Researcher: The target is competence protein ComK from Halolactibacillus.

Target sequence: MHINTLPHYLISHKTLYLEQSFDPRSETIIEETHASYTCLQPMTTILEQTCLSFGSTVAGRKKSMQKIFNLNQTPIFPISPHHDLYCFQTHSPRMDHCVFIMTTHLTHYTACADGITFHFNSGRAKHVQMTNTRVEKIMALLSLYQLYFKNTHPIKRTLYV

Starting minibinder: MTNKEIAELGDFVKAVFTDMKQYVEDNYGEKDPEGADRAIAALDDTENEIYIVALQMVLENPDNQ

Predicted structure:
């Protein structure tokens, strides 16, 4: 089967998550609610181009968040908080298994011994090797950002052993 | 405080400040709309400062709590 390979991609409200591609013909795997793509751009370039489409840069957005919140380096990146558009990084983007998870369609997560499964309202799911402690930290940060920006997007933990 | 407890505190803070802002609107919104608006803005500012501190607390927590 052929997967459409895009030269460019902008994160949108359809986007569920991005992950690194290990196929030499592409840099990023993109999952949307009803489609899958590969892209020639790395995940970080996709994020930068998306921020530019909202009139900012990643660096400018990070500096603003640092000044408002007195925060350095956070796994949550508010691409456009006024549009309820956030992503979070499961790990450092230098790591092969880092996933950029979009929160728009995220409904809940389930925990097991070998990681976390993120569930989206489309019925799609993504399993990531990460700890309960890390996902709880990310969810707490996301919840507090959403409270500050007056958004409401409940994400529930469901524990399955 | 655990990260879950800090997030739950955030939810509680929202509920309390919602009630305080509603009280101001209900009791003063018609008879002193400018005073009510100033009070609600001060409550919003105070609420937001609490969320900023809560975010800092979560980031400062060790990853093993």
């Amino acid at each position: 089967m052929h997967i459409n390979t895009l030269p460019h991609y902008l994160i949108s409200h359809k986007t569920l998550y991005l992950e690194q591609s290990f196929d030499p013909r592409s840099e990023t795997i993109i999952e949307e609610t009803h489609a899958s793509y590969t892209c020639l751009q790395p995940m970080t370039t996709i994020l930068e181009q998306t921020c530019l489409s909202f009139g900012s840069t990643v660096a400018g957005r990070k500096k603003s968040m640092q000044k408002i919140f007195n925060l350095n380096q956070t796994p949550i990146f508010p691409i456009s908080p006024h549009h309820d558009l956030y992503c979070f990084q499961t790990h450092s983007p230098r790591m092969d298994h880092c996933v950029f998870i979009m929160t728009t369609h995220l409904t809940h997560y389930t925990a097991c011994a070998d990681g976390i499964t993120f569930h989206f309202n489309s019925g799609r799911a993504k399993h990531v090797q990460m700890t309960n402690t890390r996902v709880e930290k990310i969810m707490a940060l996301l919840s507090l950002y959403q409270l500050y920006f007056k958004n409401t997007h409940p994400i529930k933990r469901t524990l399955y052993v | 405080m655990t990260n879950k407890e800090i997030a739950e505190l955030g939810d509680f803070v929202k509920a309390v400040f919602t009630d305080m802002k509603q009280y101001v609107e209900d009791n003063y919104g018609e008879k002193d709309p400018e005073g009510a608006d100033r009070a609600i803005a001060a409550l919003d500012d105070t609420e937001n400062e609490i969320y900023i501190v809560a975010l800092q607390m979560v980031l400062e927590n060790p990853d093993n709590q």

Modeller: All structures and binding outcomes here are computed, not measured.

Researcher: Is binding better after A54M+V58Y in the binder, or not?

Modeller: It's predicted to be far worse. In binder helix 2, Ala54 rests against target Leu144, and Val58 against target Ala140 and Leu141. The variant has no reliable placement. The larger side chains may crowd that target helix, but neither can be blamed alone.

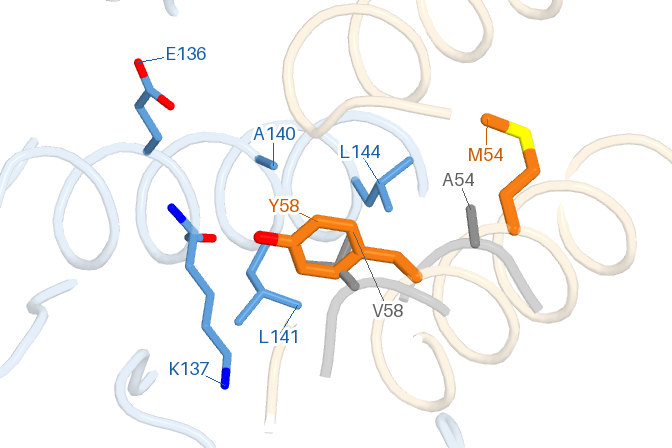
A54M+V58Y near target Ala140, Leu141 and Leu144, with old side chains gray, new ones orange and target residues blue. In every panel, a dashed line is a polar contact in that particular model; a bond that most other predictions lack is treated as absent in the text.

Researcher: What happens if the starting design gets D44S+L55I?

Modeller: Predicted binding increases, making this the running best. Binder Asp44 had no stable contact, whereas Ser44 has a backbone hydrogen bond with target Asn151. Binder Ile55 keeps leucine's contacts with target Phe69, Leu144 and Tyr145, but loses Leu141. Removing a charge or reshaping the hydrophobic fit could each help.

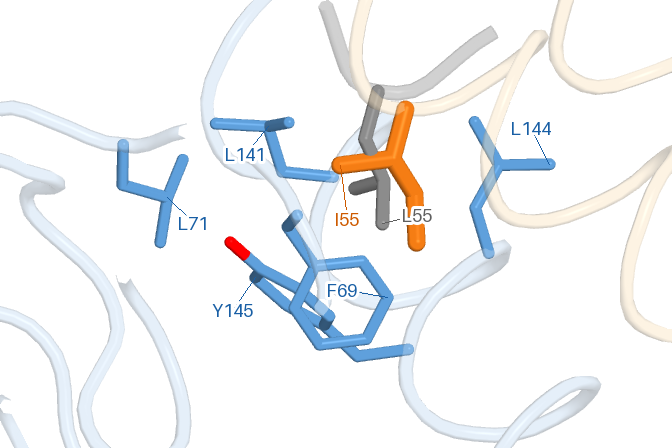
L55I among target Phe69, Leu141, Leu144 and Tyr145.

Researcher: True or false: adding K14M+I55E weakens binding.

Modeller: True, it becomes far weaker in the prediction, with no dependable pose. Binder Lys14 lay against target Leu147, and methionine removes its charge. The likelier problem is binder Glu55, which brings a carboxylate to a hydrophobic patch where shedding water is costly.

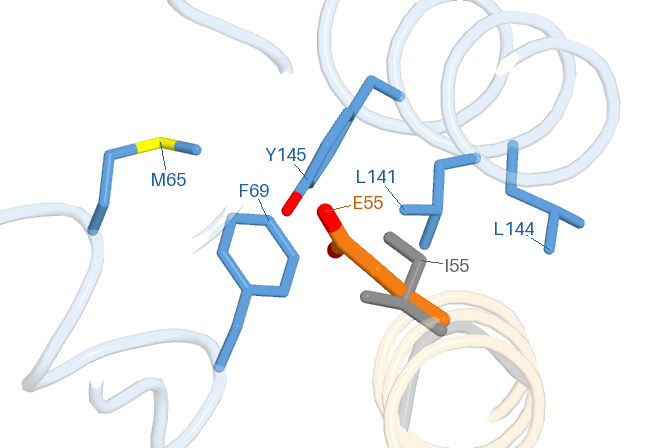
I55E overlaid on the earlier pose, near target Phe69, Leu144 and Tyr145.

Researcher: Does N61L lose or gain affinity relative to the running best?

Modeller: It gains predicted affinity and is kept. In the binder's tail loop, Leu61 retains asparagine's backbone hydrogen bond with target Lys137. Elsewhere, binder Asn3 gains contact with target Glu136 and Lys137. Leucine adds no contact itself, so the benefit may be indirect.

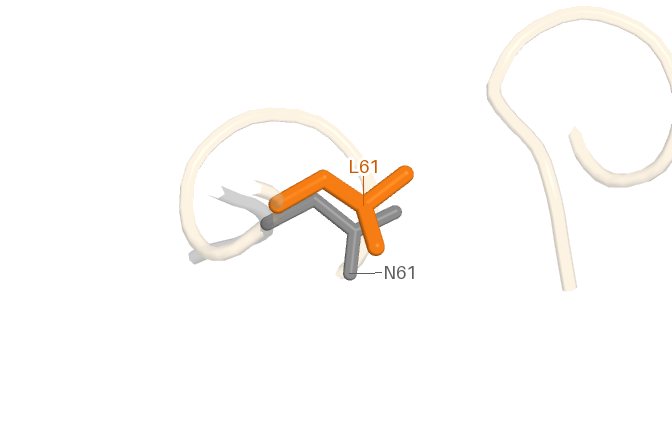
N61L, with no target residue near enough to draw.

Researcher: Is binding better after G29S+N48Y?

Modeller: No, it's computed to be much worse, and the binder cannot be placed reliably. Gly29 in binder helix 1 only grazed target Arg157. Binder Asn48 sat against target Tyr148 and hydrogen-bonded to Asn151, an arrangement a bulky ring might disrupt.

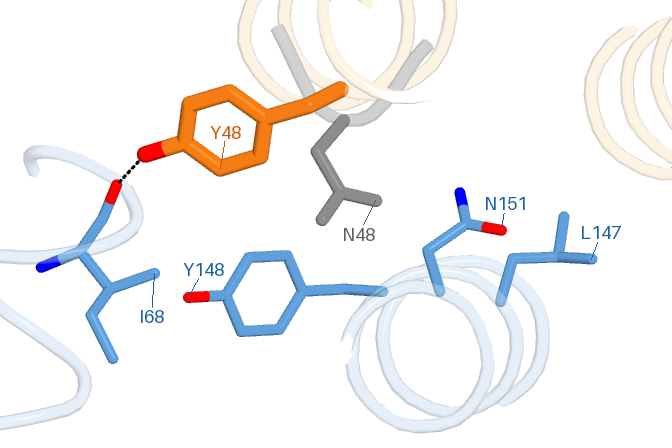
N48Y beside target Leu147, Tyr148 and Asn151.

Researcher: Suppose the running best gets S44E+Q65N. What happens?

Modeller: Modelled binding decreases. Binder Glu44 keeps the backbone bond with target Asn151 and adds a salt bridge to Lys156. Binder Asn65 hydrogen-bonds to target Thr133, which glutamine only brushed. However, binder Glu25 and Asp37 lose their salt bridges to target Arg157, which may outweigh those gains.

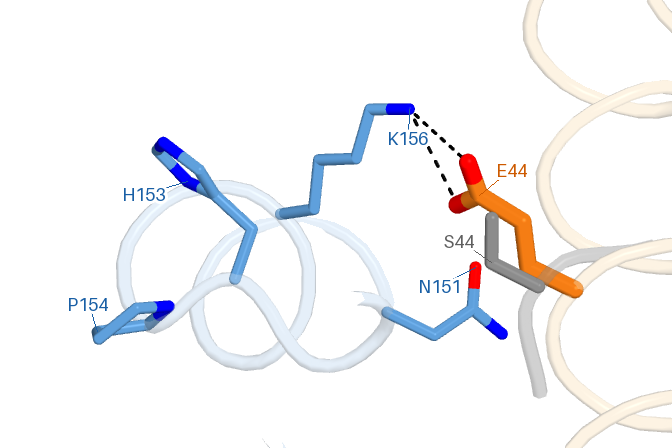
S44E near target Asn151 and Lys156.

Researcher: True or false: N48S makes a weaker binder.

Modeller: True, it's predicted to be much weaker. Binder Ser48 loses asparagine's hold on target Tyr148 and Asn151, the binder shifts, and its Glu47 loses a hydrogen bond to target Asn151. Serine is polar too, but probably too short to substitute.

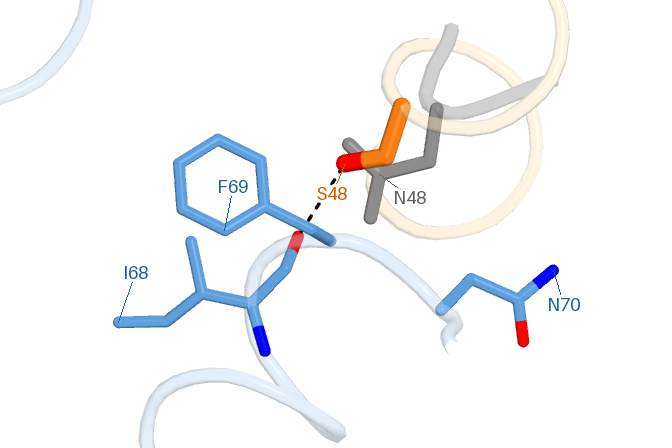
N48S near target Ile68, Phe69 and Asn70, with the old binder overlaid on the new pose.

Researcher: Does the N3S+N48Q variant lose or gain affinity?

Modeller: It loses a great deal of predicted affinity, and no trustworthy pose emerges. Serine shortens the binder side chain that met target Glu136 and Lys137. Binder Gln48 keeps the amide, but its extra carbon may misalign it with target Asn151. This trial cannot separate the two effects.

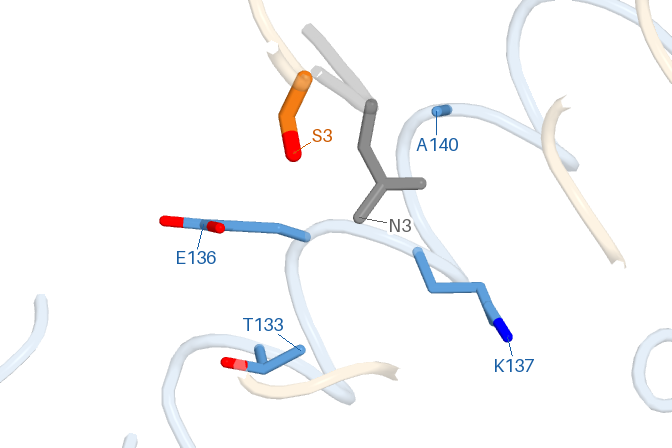
N3S overlaid on the earlier pose, near target Glu136 and Lys137.

Researcher: Is binding better after Y51R+I52E, or not?

Modeller: The prediction is far worse, without a credible bound arrangement. Binder Tyr51 covered target Leu147 and Tyr148, while binder Ile52 met target Phe69 and Tyr148. Two charged replacements probably suit this largely nonpolar surface poorly.

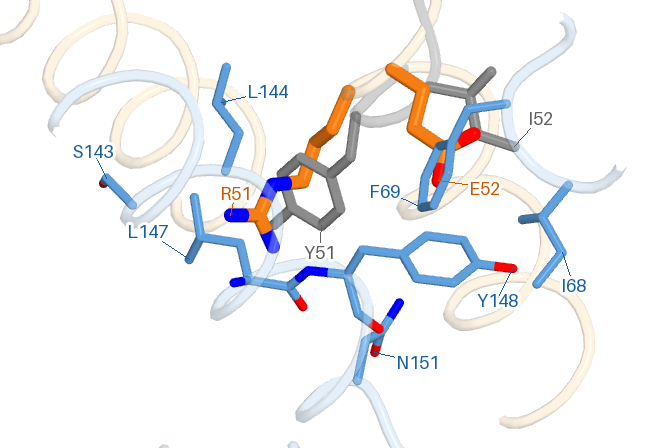
Y51R+I52E overlaid on the earlier pose, facing target Phe69, Leu147 and Tyr148.

Researcher: What happens to binding with N48F alone?

Modeller: Computed binding decreases sharply, leaving the pose uncertain. Phenylalanine's side chain cannot replace binder Asn48's hydrogen bond to target Asn151. Even beside aromatic target Tyr148, this position seems to prefer a compact amide.

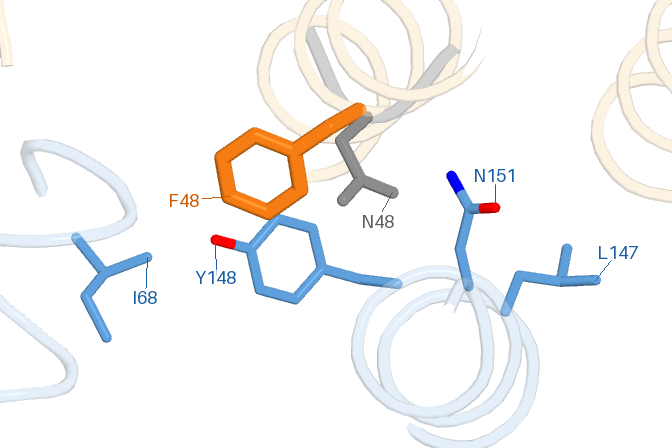
N48F overlaid on the earlier pose, beside target Tyr148 and Asn151.

Researcher: True or false: E25Q+G29W weakens binding.

Modeller: True, modelled binding becomes far weaker. Neutral Gln25 in the binder loses glutamate's salt bridge to target Arg157, and binder Asp37 loses its bridge too. Binder Trp29 finds no lasting contact despite its size. Charge pairing here appears useful, though tryptophan could also disturb the binder's fold.

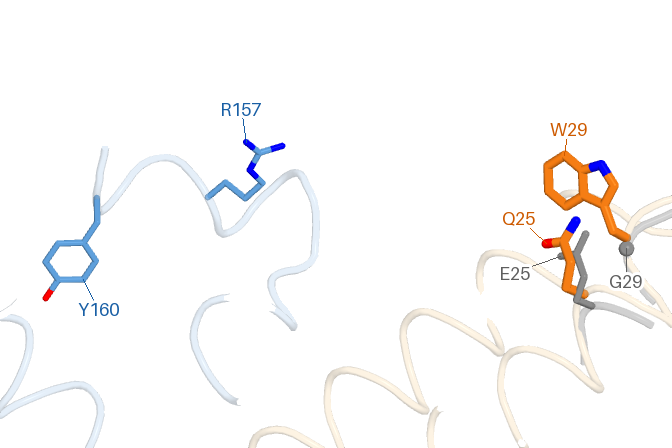
E25Q+G29W near target Arg157 and Tyr160.

Researcher: Does A54L+L59M lose or gain affinity against the running best?

Modeller: It gains affinity in the prediction, and both substitutions carry forward. Binder Leu54 offers target Leu144 more nonpolar surface than alanine did. Binder Met59 keeps leucine's contacts with target Leu71 and Leu141 and also reaches Gln73 and Pro75. Its long, flexible chain may suit that target loop, although either substitution could supply the gain.

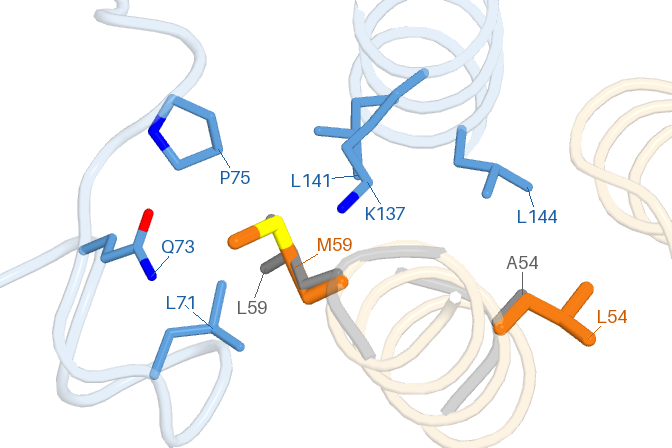
A54L+L59M with target Leu71, Gln73, Pro75, Leu141 and Leu144.

Researcher: Is binding better after adding I52F+D63E?

Modeller: No, it's expected to be much worse. Binder Phe52 keeps target Phe69 but loses Tyr148. Binder Glu63 touches target Thr133, giving up aspartate's salt bridge to Lys137. Binder Val58 and Met59 also lose contacts, despite some new packing on target Lys137. Preserving hydrophobicity and charge apparently isn't enough when shape changes.

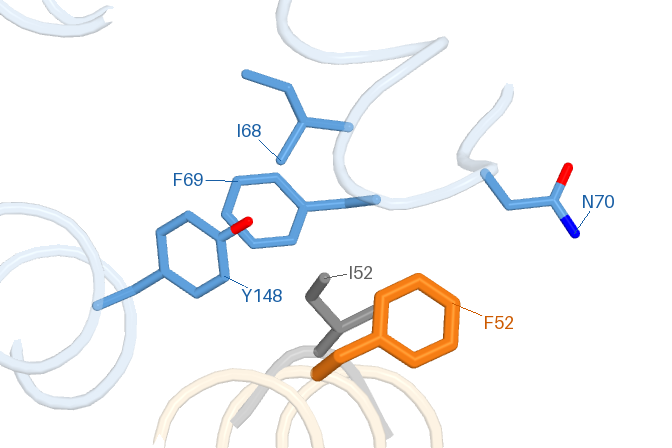
I52F near target Phe69 and Tyr148.

Researcher: What happens if A7G+Y51D goes into the running best?

Modeller: Predicted binding falls steeply, with no reliable pose. Glycine removes binder Ala7's methyl group from target Ala140 and may loosen helix 1. Binder Asp51 puts a short, charged group where a ring covered target Leu147 and Tyr148. Either could hurt.

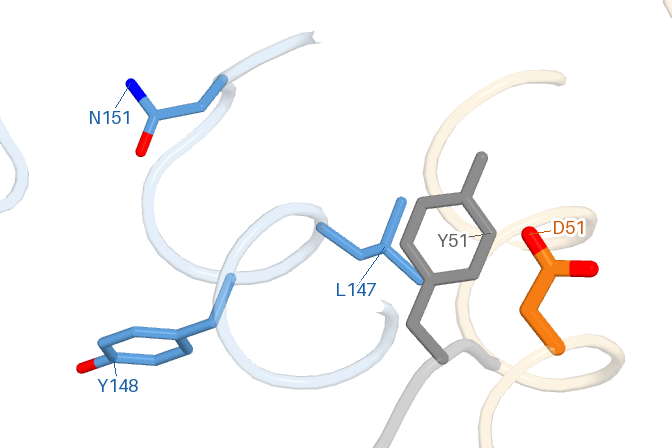
Y51D beside target Leu147, Tyr148 and Asn151.

Researcher: True or false: N48I+I55L makes a weaker binder.

Modeller: True, it's computed to be far weaker. Binder Ile48 touches target Tyr148, Asn151 and Thr152, but lacks asparagine's hydrogen bond. Binder Leu55 regains target Leu141, while binder Met59 trades target Pro75 for a backbone bond with Lys137. Losing the amide plausibly matters, although position 55 may contribute.

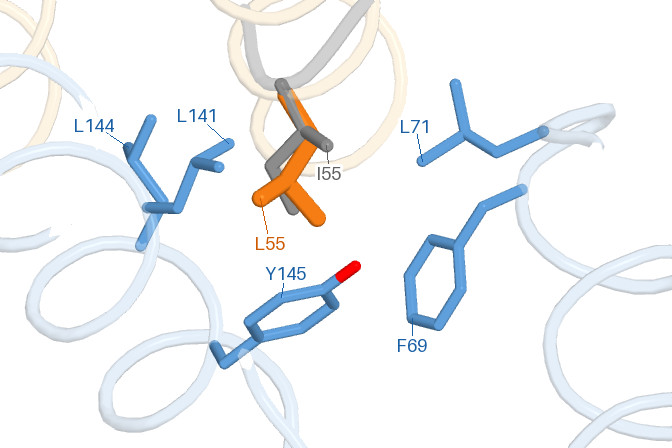
I55L among target Phe69, Leu141, Leu144 and Tyr145.

Researcher: Does I55F+L61Y lose or gain affinity?

Modeller: It loses heavily in predicted affinity. Binder Phe55 reaches target Leu71 and Leu141 but leaves Leu144, while binder Tyr61 keeps the backbone bond with target Lys137. Other contacts rearrange: binder Met59 loses target Pro75 and gains Thr74, and binder Asn3 loses target Glu136. The ring at 55 may displace its neighbours.

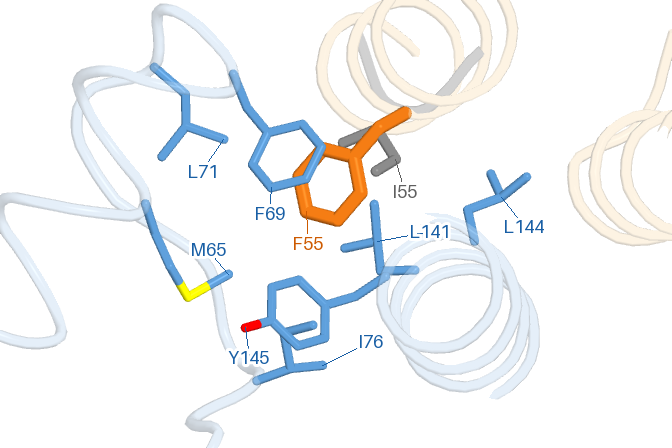
I55F among target Phe69, Leu71, Leu141, Leu144 and Tyr145.

Researcher: Is binding better after Q56M+N64D, or not?

Modeller: It's predicted to be worse. Binder Gln56 hydrogen-bonded to the backbone of target Phe69. Methionine lacks that amide and only skims target Phe69 and Leu71. Binder residue 64 hardly meets the target either way, so the lost bond is the likelier cause.

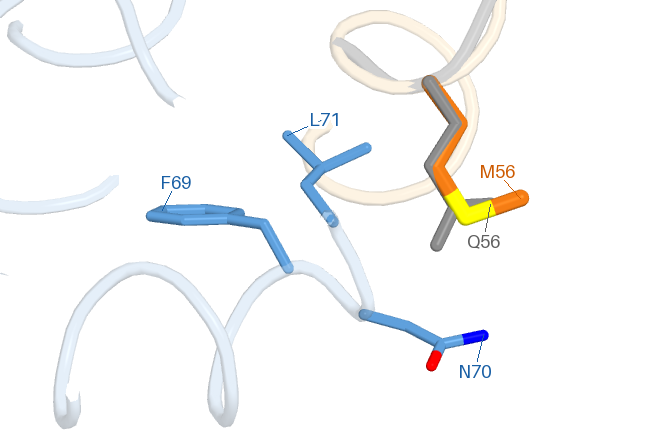
Q56M near target Phe69, Asn70 and Leu71.

Researcher: Which design is best overall?

Modeller: The one carrying D44S+A54L+L55I+L59M+N61L. It is predicted to bind far better than the start, and its interface is modelled with confidence.

Its sequence: MTNKEIAELGDFVKAVFTDMKQYVEDNYGEKDPEGADRAIAALSDTENEIYIVLIQMVMELPDNQ

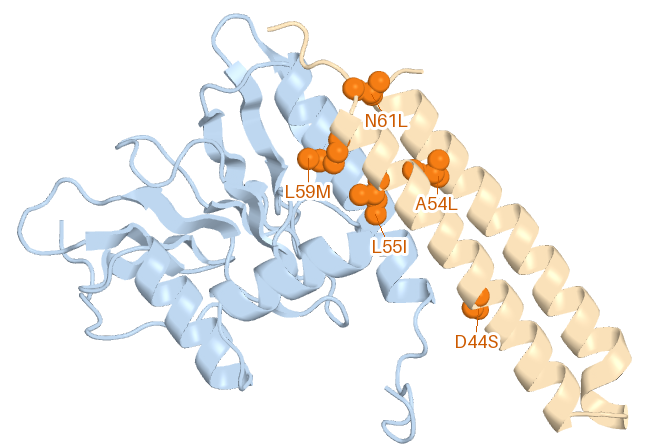
The final complex, with the target pale blue, the binder pale orange and side chains that differ from the start as orange spheres.

Researcher: What does this target want from a binder?

Modeller: The predictions favor a hydrophobic face on binder helix 2, made of Tyr51, Ile52, Leu54, Ile55, Val58 and Met59. It covers target Phe69, Leu71 and the helix from Ala140 to Tyr148, using one aromatic ring, several branched aliphatic chains and a flexible methionine toward target Pro75.

Around that face, they favor precisely sized polar groups: binder Asn48 for target Asn151, Gln56 for the target's Phe69 backbone, and acidic residues facing target Lys137 and Arg157. Binder Leu61 is the only gain shown in isolation; Ser44 and the other retained substitutions come in pairs.

They argue most directly against replacing binder Asn48. On the less certain evidence of paired substitutions, they also disfavor charges at binder positions 51, 52 and 55, and aromatic rings at 52, 55 and 58.